The target is an antitoxin of the HicB family, from a type II toxin-antitoxin system in an unclassified Mesorhizobium, and the sequence may cover only one domain. Its binding site combines a set of strands, the neighbouring helices and parts of the loops.

Target sequence: MMDKTAIRLVVFKDGDHYIAQALEVDIAAQGDTPEEASRRLGIALNAEARDAKAEGRNLLDLGPAPETVRVLYEDRVVSREQKMVA

The starting binder was a 119-residue nanobody: QVQLVESGGGLVQAGGSLRLSCGASGTISSAKYTGWYRQASGKQRELVASILRSGGTYYADSVKGRFTISRDNAKNTVYLQMNSLKPEDTAVYYCKAAILRGNVFRPYWGQGTQVTVSS

A model of the two together, with the target as the first chain:
């Protein structure tokens, strides 16, 4: 069993796009649907985790999404999900 | 690669004003957010103000009514107007933005600009 990090995410509408925002790591992705945004975020998180590992860093060293970003979009959240990131 | 550059810092007397600018080699106007942080000597870096792509703004309680964040999309620049400055505002001010590249937003920091408020 590989060590994996649980990353929570919220998907919210922003103009003509949906944004999937990771909470524990300040990475987000946009898409035309909530599902596309979430999928793109998963790809980006795995790529960042791979790059961090290769550089001797922890994925979480990027720091969490700013609380102000979460607060200002709170009433626009359309889903909450979790992804396991190696 | 995206670079953020702060300008507008300096020495000013209490009660004075400064305007900080944050520019980017990439497109800051599409950033998910742009924020101003400050770090006083011996203290933790703290968020001062932020502006979302949608235009929503946030201010720390210590600066409300004195500081205003704004964005000029044509100039690809975010500003922090700092009025009624106090010695307690003395700090290095950093710009941070979540910049869009290939449908992914990642955070970038500027190098900081010193603001010193003398009494």
């Amino acid at each position: 069993m590989m060590d994996k990090t649980a990353i929570r995410l919220v998907v919210f509408k922003d103009g003509d796009h949906y944004i999937a925002q990771a909470l524990e790591v300040d990475i987000a992705a946009q898409g035309d649907t909530p599902e596309e945004a979430s999928r793109r975020l998963g790809i980006a998180l795995n790529a960042e985790a791979r790059d961090a590992k290769a550089e001797g860093r922890n994925l979480l060293d990027l720091g969490p999404a700013p609380e102000t970003v979460r607060v200002l979009y709170e009433d626009r959240v359309v889903s909450r999900e979790q992804k396991m990131v190696a | 690669q995206v670079q953020l550059v702060e300008s507008g810092g300096g020495l000013v007397q209490a009660g004075g004003s400064l305007r900080l600018s944050c520019g980017a080699s990439g497109t800051i106007s599409s950033a998910k957010y742009t924020g101003w942080y400050r770090q006083a000597s011996g203290k933790q870096r703290e968020l001062v103000a932020s502006i979302l792509r949608s235009g929503g703004t946030y201010y720390a309680d210590s600066v409300k009514g004195r500081f205003t964040i704004s964005r000029d999309n044509a100039k690809n620049t975010v500003y922090l107007q700092m009025n009624s400055l106090k010695p307690e505002d003395t700090a290095v001010y950093y710009c941070k933005a979540a910049i869009l590249r290939g449908n992914v937003f990642r955070p970038y920091w500027g190098q900081g600009t010193q603001v010193t408020v003398s009494s």

All structures and binding outcomes here were computed, and none came from an assay. Numbering runs sequentially along each chain rather than by an antibody scheme, and replacements always refer to the binder.

In the starting model, the binder's CDR3 lay along a target strand, with the backbones of N103 and F105 hydrogen-bonded to target Q30 and A28. CDR1 reached target I19, Q21 and D26, while CDR2 touched the helical stretch from T68 to Y73. Binder R53, K96 and R106 formed salt bridges with target D14, D26 and E48, respectively.

The first step was G56A, with which predicted binding held steady. This CDR2 glycine only grazed target L72, and alanine did the same, so the added methyl apparently found little to do. The starting design remained the running best.

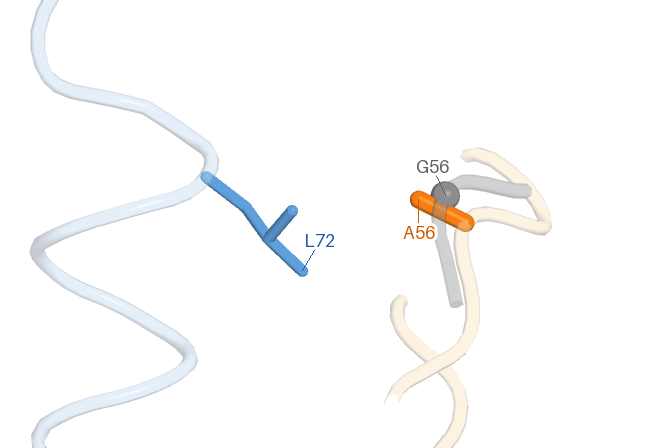
G56A beside target L72, with the old side chain in gray, the new one in orange and target residues in blue. Throughout, dashed lines are the polar contacts of just the one model drawn; some don't hold up in repeat predictions, and the text doesn't count them.

Consider Y33R, which tended to leave predicted binding alone and was not kept. The CDR1 tyrosine had hydrogen-bonded to target D26 and rested against D26, P66 and V69. Arginine made a salt bridge to D26 and still reached P66, but gave up V69, while binder K32 lost its contact with target A28. The charge pair may have roughly paid for the lost packing.

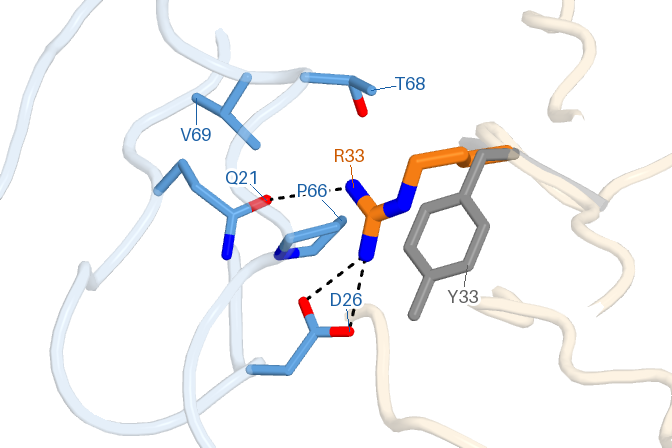
Y33R with target Q21, D26, P66, T68 and V69.

V104W against the running best gave a large predicted advantage to the running best. In CDR3, valine touched only target A44, whereas tryptophan also reached A29, I43 and A47. Elsewhere, though, binder L100 and the N103 side chain lost contacts with target Q30, and K32 came away from target I19. The bulky indole probably found room by disturbing the loop's fit along the strand.

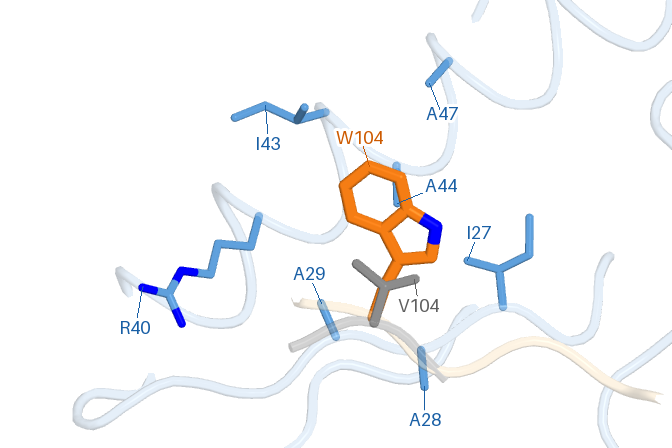
V104W among target I27, A28, A29, R40, I43, A44 and A47.

With I28L/L52I/G102D, predicted binding improved, and this variant became the running best. Positions 28 in CDR1 and 102 in CDR3 made no lasting target contact before or after. In CDR2, L52 had packed against target V69, L72 and Y73, while isoleucine kept only L72. Binder K32 gained a salt bridge to target D26 and lost its contact with I19. These contacts do not readily explain the gain, and no single replacement can take the credit.

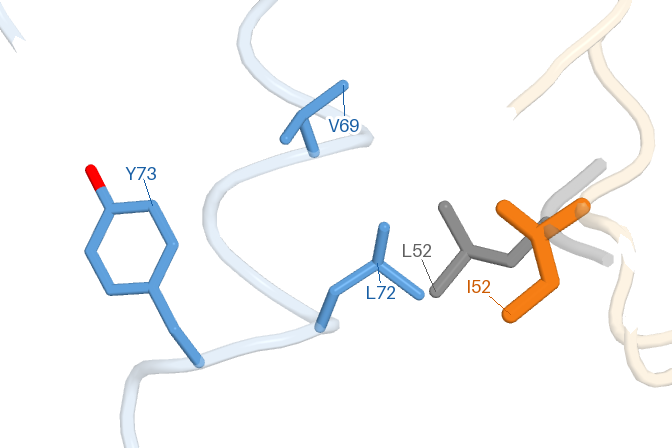
L52I beside target V69, L72 and Y73.

Next came R53K/L100I/P107Y, which greatly worsened predicted binding. In the running best, R53 of CDR2 bridged target D14 and Q30, while in CDR3, L100 lay against target Q30 and P107 against D26 and L62. The variant could not be placed on the target with confidence, leaving no new contacts to interpret. All three replacements were dropped.

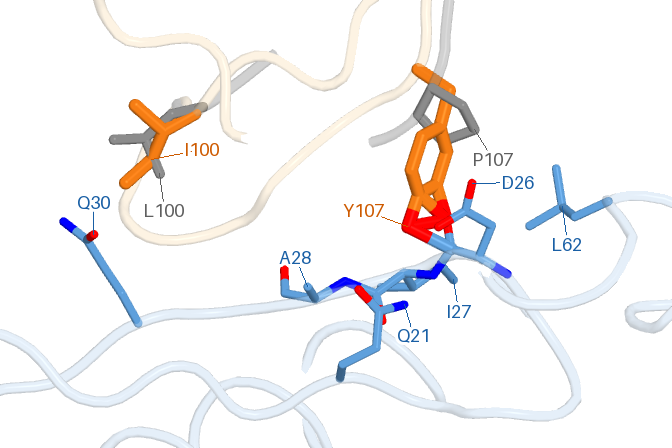
P107Y and L100I with target Q21, D26, I27, A28, Q30 and L62.

Comparing S50K with the running best, the prediction favored the running best. The small CDR2 serine sat against target T68, and lysine traded that packing for a hydrogen bond to the same residue. A long, charged side chain may be costly to accommodate here, with a neutral hydroxyl offering too little in return.

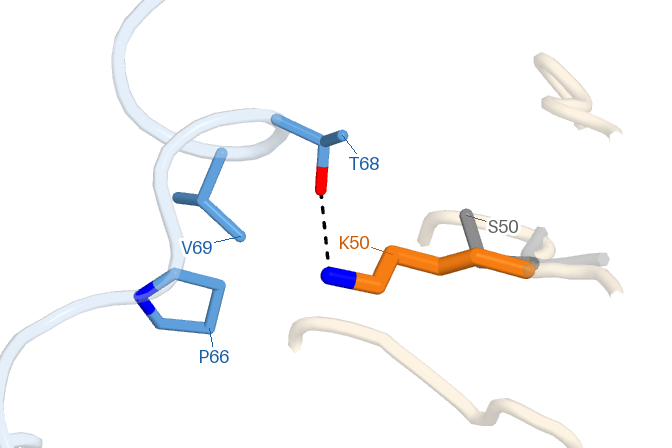
S50K near target P66, T68 and V69.

With Y33N/R53P/N103D, modelled binding weakened. Asparagine at 33 merely brushed target P66, abandoning the tyrosine's contacts with D26 and V69. Proline at 53 lost the links to target D14 and Q30 and only skimmed Y73. Binder K32 also lost its D26 salt bridge and A28 packing. D103 preserved the asparagine's contacts and added a salt bridge to target R40, but any benefit seems to have been outweighed by the losses, and the set was discarded.

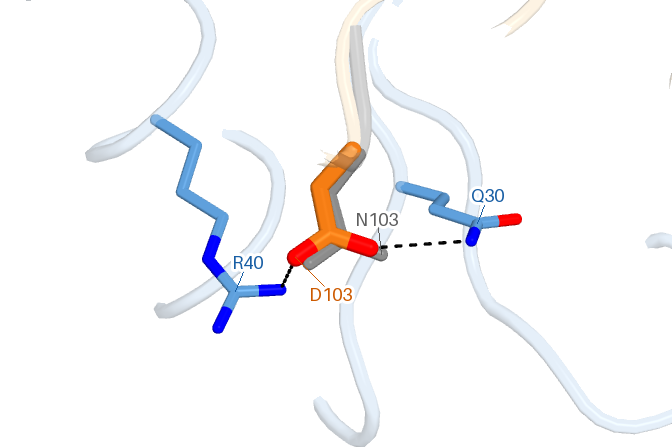
N103D with target Q30 and R40.

Then consider N103H, which made little difference to predicted binding and was not adopted. Histidine kept the backbone hydrogen bond to target Q30, but its side chain hydrogen-bonded to R40 instead of Q30. Binder K32 regained contact with target I19, while R106 lost its salt bridge to E48. The backbone pairing may matter more here than the side chain's choice of partner.

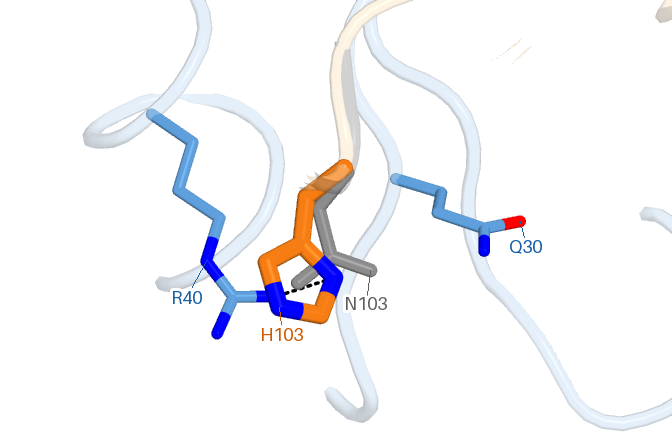
N103H with target Q30 and R40.

Between R53L/L100P/P107N and the running best, the computed advantage lay with the running best. L53 packed on target D14 and hydrogen-bonded to it through the backbone, and binder S54 added further bonds, but the salt bridge and the Q30 link were gone. P100 scarcely reached target Q30. N107 hydrogen-bonded to target D26 in place of the proline's packing, while binder K32 and Y33 both lost their hold on D26. The new hydrogen bonds apparently did not compensate for disrupting the network around the two aspartates.

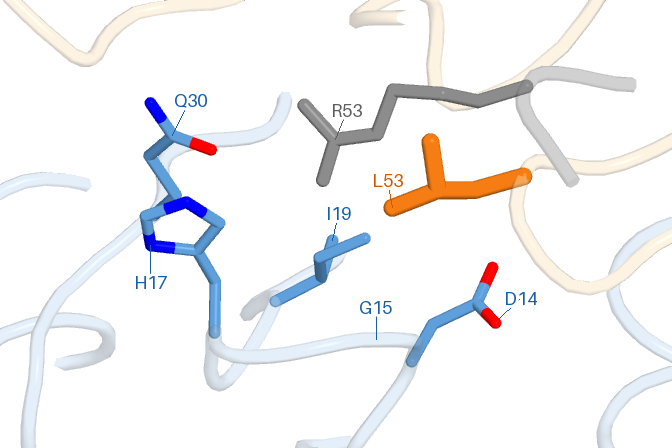
R53L near target D14, G15, H17, I19 and Q30.

With Y58L, predicted binding improved, giving a new running best. The CDR2 tyrosine had rested on target T68, whereas leucine settled against E67, V71 and L72. Binder Y33 picked up T68, and K32 again touched target I19. A compact aliphatic side chain seems to fit the valine and leucine on this helix better than an aromatic ring with a polar tip.

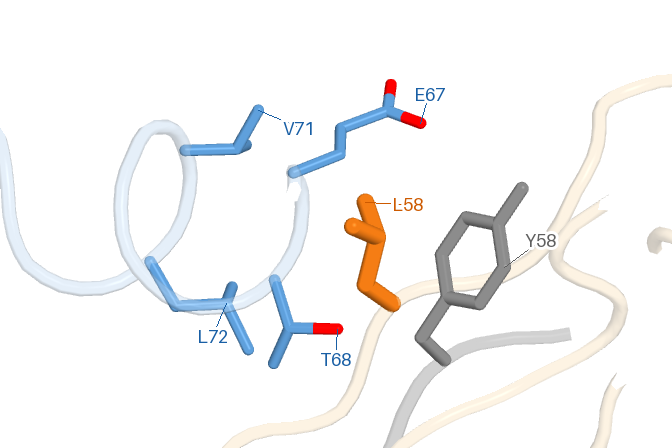
Y58L against target E67, T68, V71 and L72.

The following step, K32L, also strengthened predicted binding and was carried forward. The CDR1 lysine had looked well engaged, with a hydrogen bond to target Q21, a salt bridge to D26 and packing on I19, A28 and V69. Leucine gave up both polar interactions and nestled among target F12, I19 and Y73. This suggests a largely hydrophobic patch, where burying a leucine was worth more than bonds that required stripping water from a charged amine. Binder Y33 and K96 still engaged target D26.

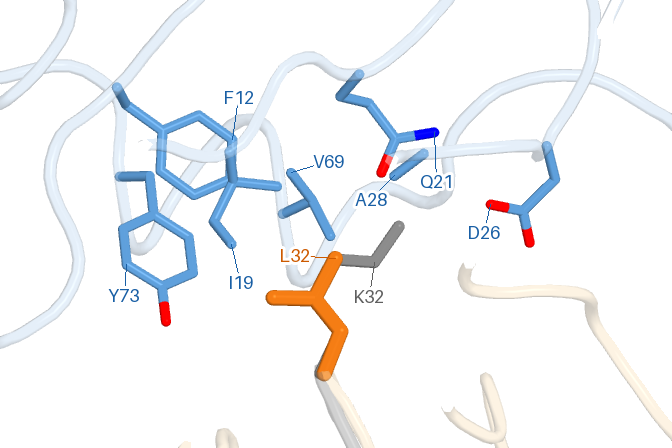
K32L among target F12, I19, Q21, D26, A28, V69 and Y73.

T34V against the running best was a predicted tie. Neither threonine nor the similarly shaped valine held a contact with the target from this CDR1 position, so exchanging a hydroxyl for a methyl probably mattered little to the interface. Threonine stayed.

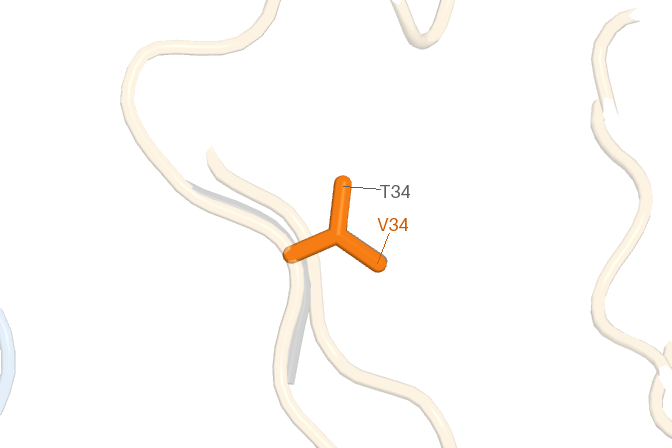
T34V, with no target residue close enough to be drawn.

With S30T, computed binding was likewise about unchanged. This CDR1 position had no persistent target contact as either serine or threonine, leaving the extra methyl without a partner. The running best kept its serine.

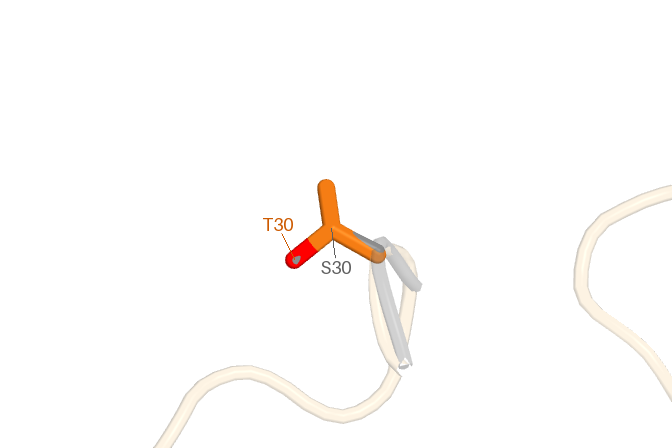
S30T, with no target residue near enough to show.

Consider next R53Y/F105A/P107L, which sharply weakened predicted binding and was set aside. Y53 lay against target D14 and G15, and binder S54 hydrogen-bonded to D14, but the arginine's salt bridge and Q30 bond were lost. F105 had covered target I19, A28, A29 and Q30, whereas alanine retained only the packing and backbone bond at A28. L107 touched target D26 much as proline had. Binder L32 also slipped from target F12 and Y73, so removing the ring may have loosened a shared hydrophobic cluster, though its effect was not isolated.

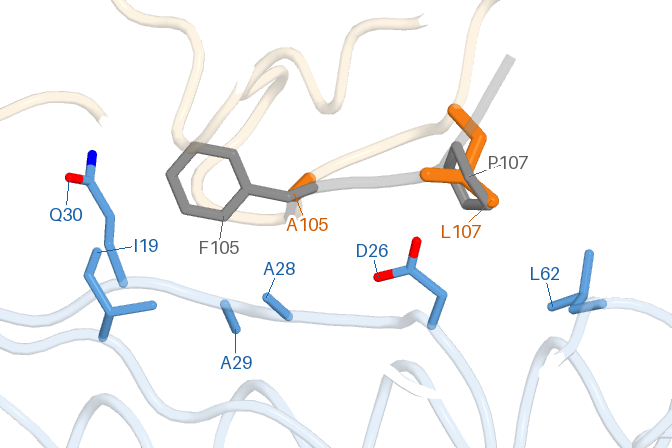
F105A and P107L with target I19, D26, A28, A29, Q30 and L62.

Set against the running best, N103A came out even in the prediction and was not retained. Alanine lost the side-chain contacts with target Q30 but kept the backbone bond and still touched R40. Together with the histidine result, this points to the main chain as the important part of position 103.

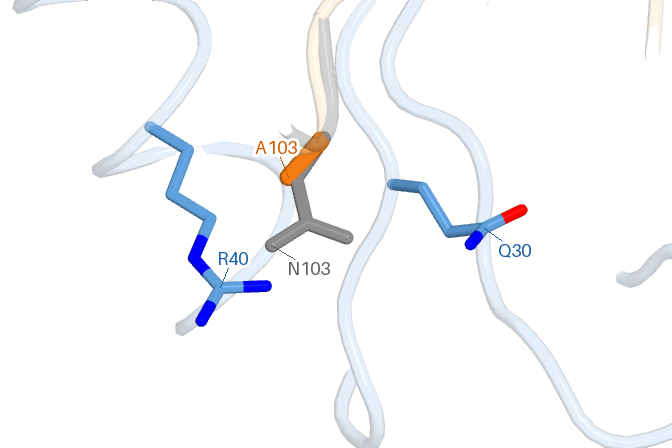
N103A with target Q30 and R40.

With S50L/L100Q/F105L, predicted binding fell, and the running best stood. L50 packed on target P66 and V69, replacing a serine that by then both touched and hydrogen-bonded to T68. Q100 hardly reached target Q30. L105 kept the backbone bond and packing at target A28 and A29 but missed I19 and Q30. Binder L47 and L58 gained contact with target T68, while L58 lost E67 and N103 lost its side-chain bond to Q30. Thinner coverage of the strands is one plausible cause among several.

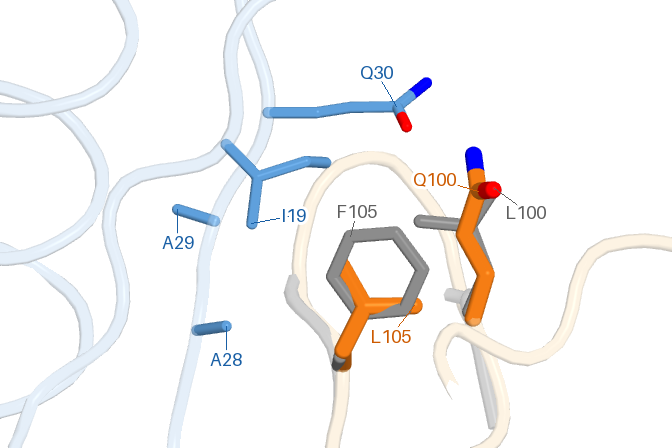
F105L and L100Q over target I19, A28, A29 and Q30.

R106L, in turn, tended to leave modelled binding where it was. The CDR3 arginine's salt bridge to target E48 gave way to leucine packing on I27, and binder P107 regained contact with target L62. The charge pair therefore looked dispensable, at least with hydrophobic contact in its place. Arginine was nonetheless retained.

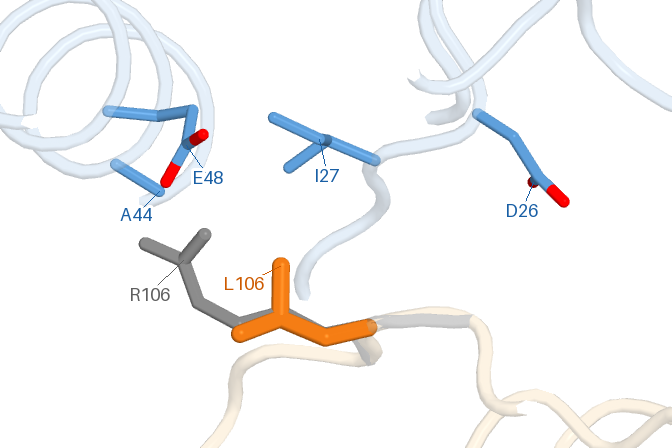
R106L near target D26, I27, A44 and E48.

L32T/F105H/P107V against the running best left the running best far ahead in predicted binding. Threonine only brushed target F12, Q21, V69 and Y73, where leucine had packed into the hydrophobic patch. H105 kept its hold on target A28 and hydrogen-bonded to Q30, but lost I19 and A29. V107 still touched target D26, while binder L58 lost E67 and N103 lost its side-chain contacts with Q30. Making both residues around target I19 smaller and more polar probably undermined the cluster, although the valine may also have contributed.

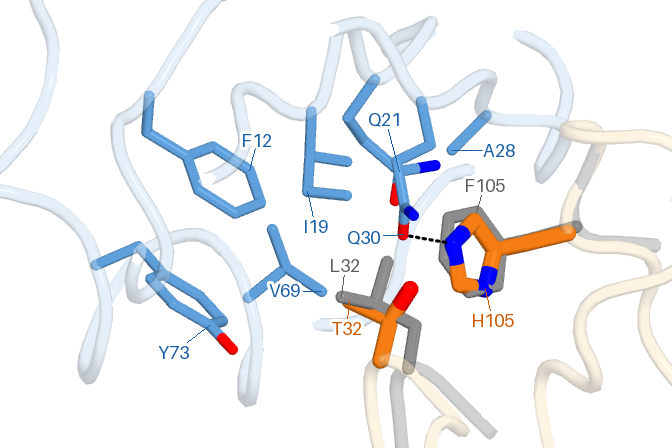
F105H and L32T with target F12, I19, Q21, A28, Q30, V69 and Y73.

The best design overall carried I28L/K32L/L52I/Y58L/G102D. It had a confidently modelled interface and was predicted to bind far better than the starting nanobody.

Final sequence: QVQLVESGGGLVQAGGSLRLSCGASGTLSSALYTGWYRQASGKQRELVASIIRSGGTLYADSVKGRFTISRDNAKNTVYLQMNSLKPEDTAVYYCKAAILRDNVFRPYWGQGTQVTVSS

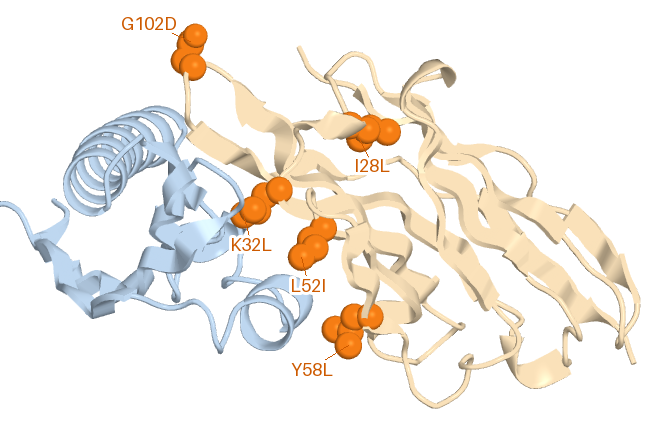
The final complex, with the target in pale blue, the binder in pale orange and the side chains that differ from the start as orange spheres.

For this target, the predictions favor hydrophobic packing beside a CDR3 whose backbone pairs with target A28 and Q30. The clearest preferences were leucine at binder position 32, against target F12, I19 and Y73, and leucine at 58, against V71 and L72. Isoleucine at 52 shared the helical surface. Around these, the best model had Y33 and K96 engaging target D26, although arginine served about equally at 33.

The predictions also favor keeping the broad ring of F105 over the strands and R53 between target D14 and Q30, along with L100 and P107. Every variant that changed these fared worse, but always with several replacements at once, so their individual importance remains uncertain. Binder positions 103 and 106 were more forgiving, and small changes at 30, 34 and 56 made little difference. The things to avoid are tryptophan-sized bulk at 104, lysine in place of the small serine at 50, and polar or charged side chains at 32, even when the model offers them an extra contact or bond.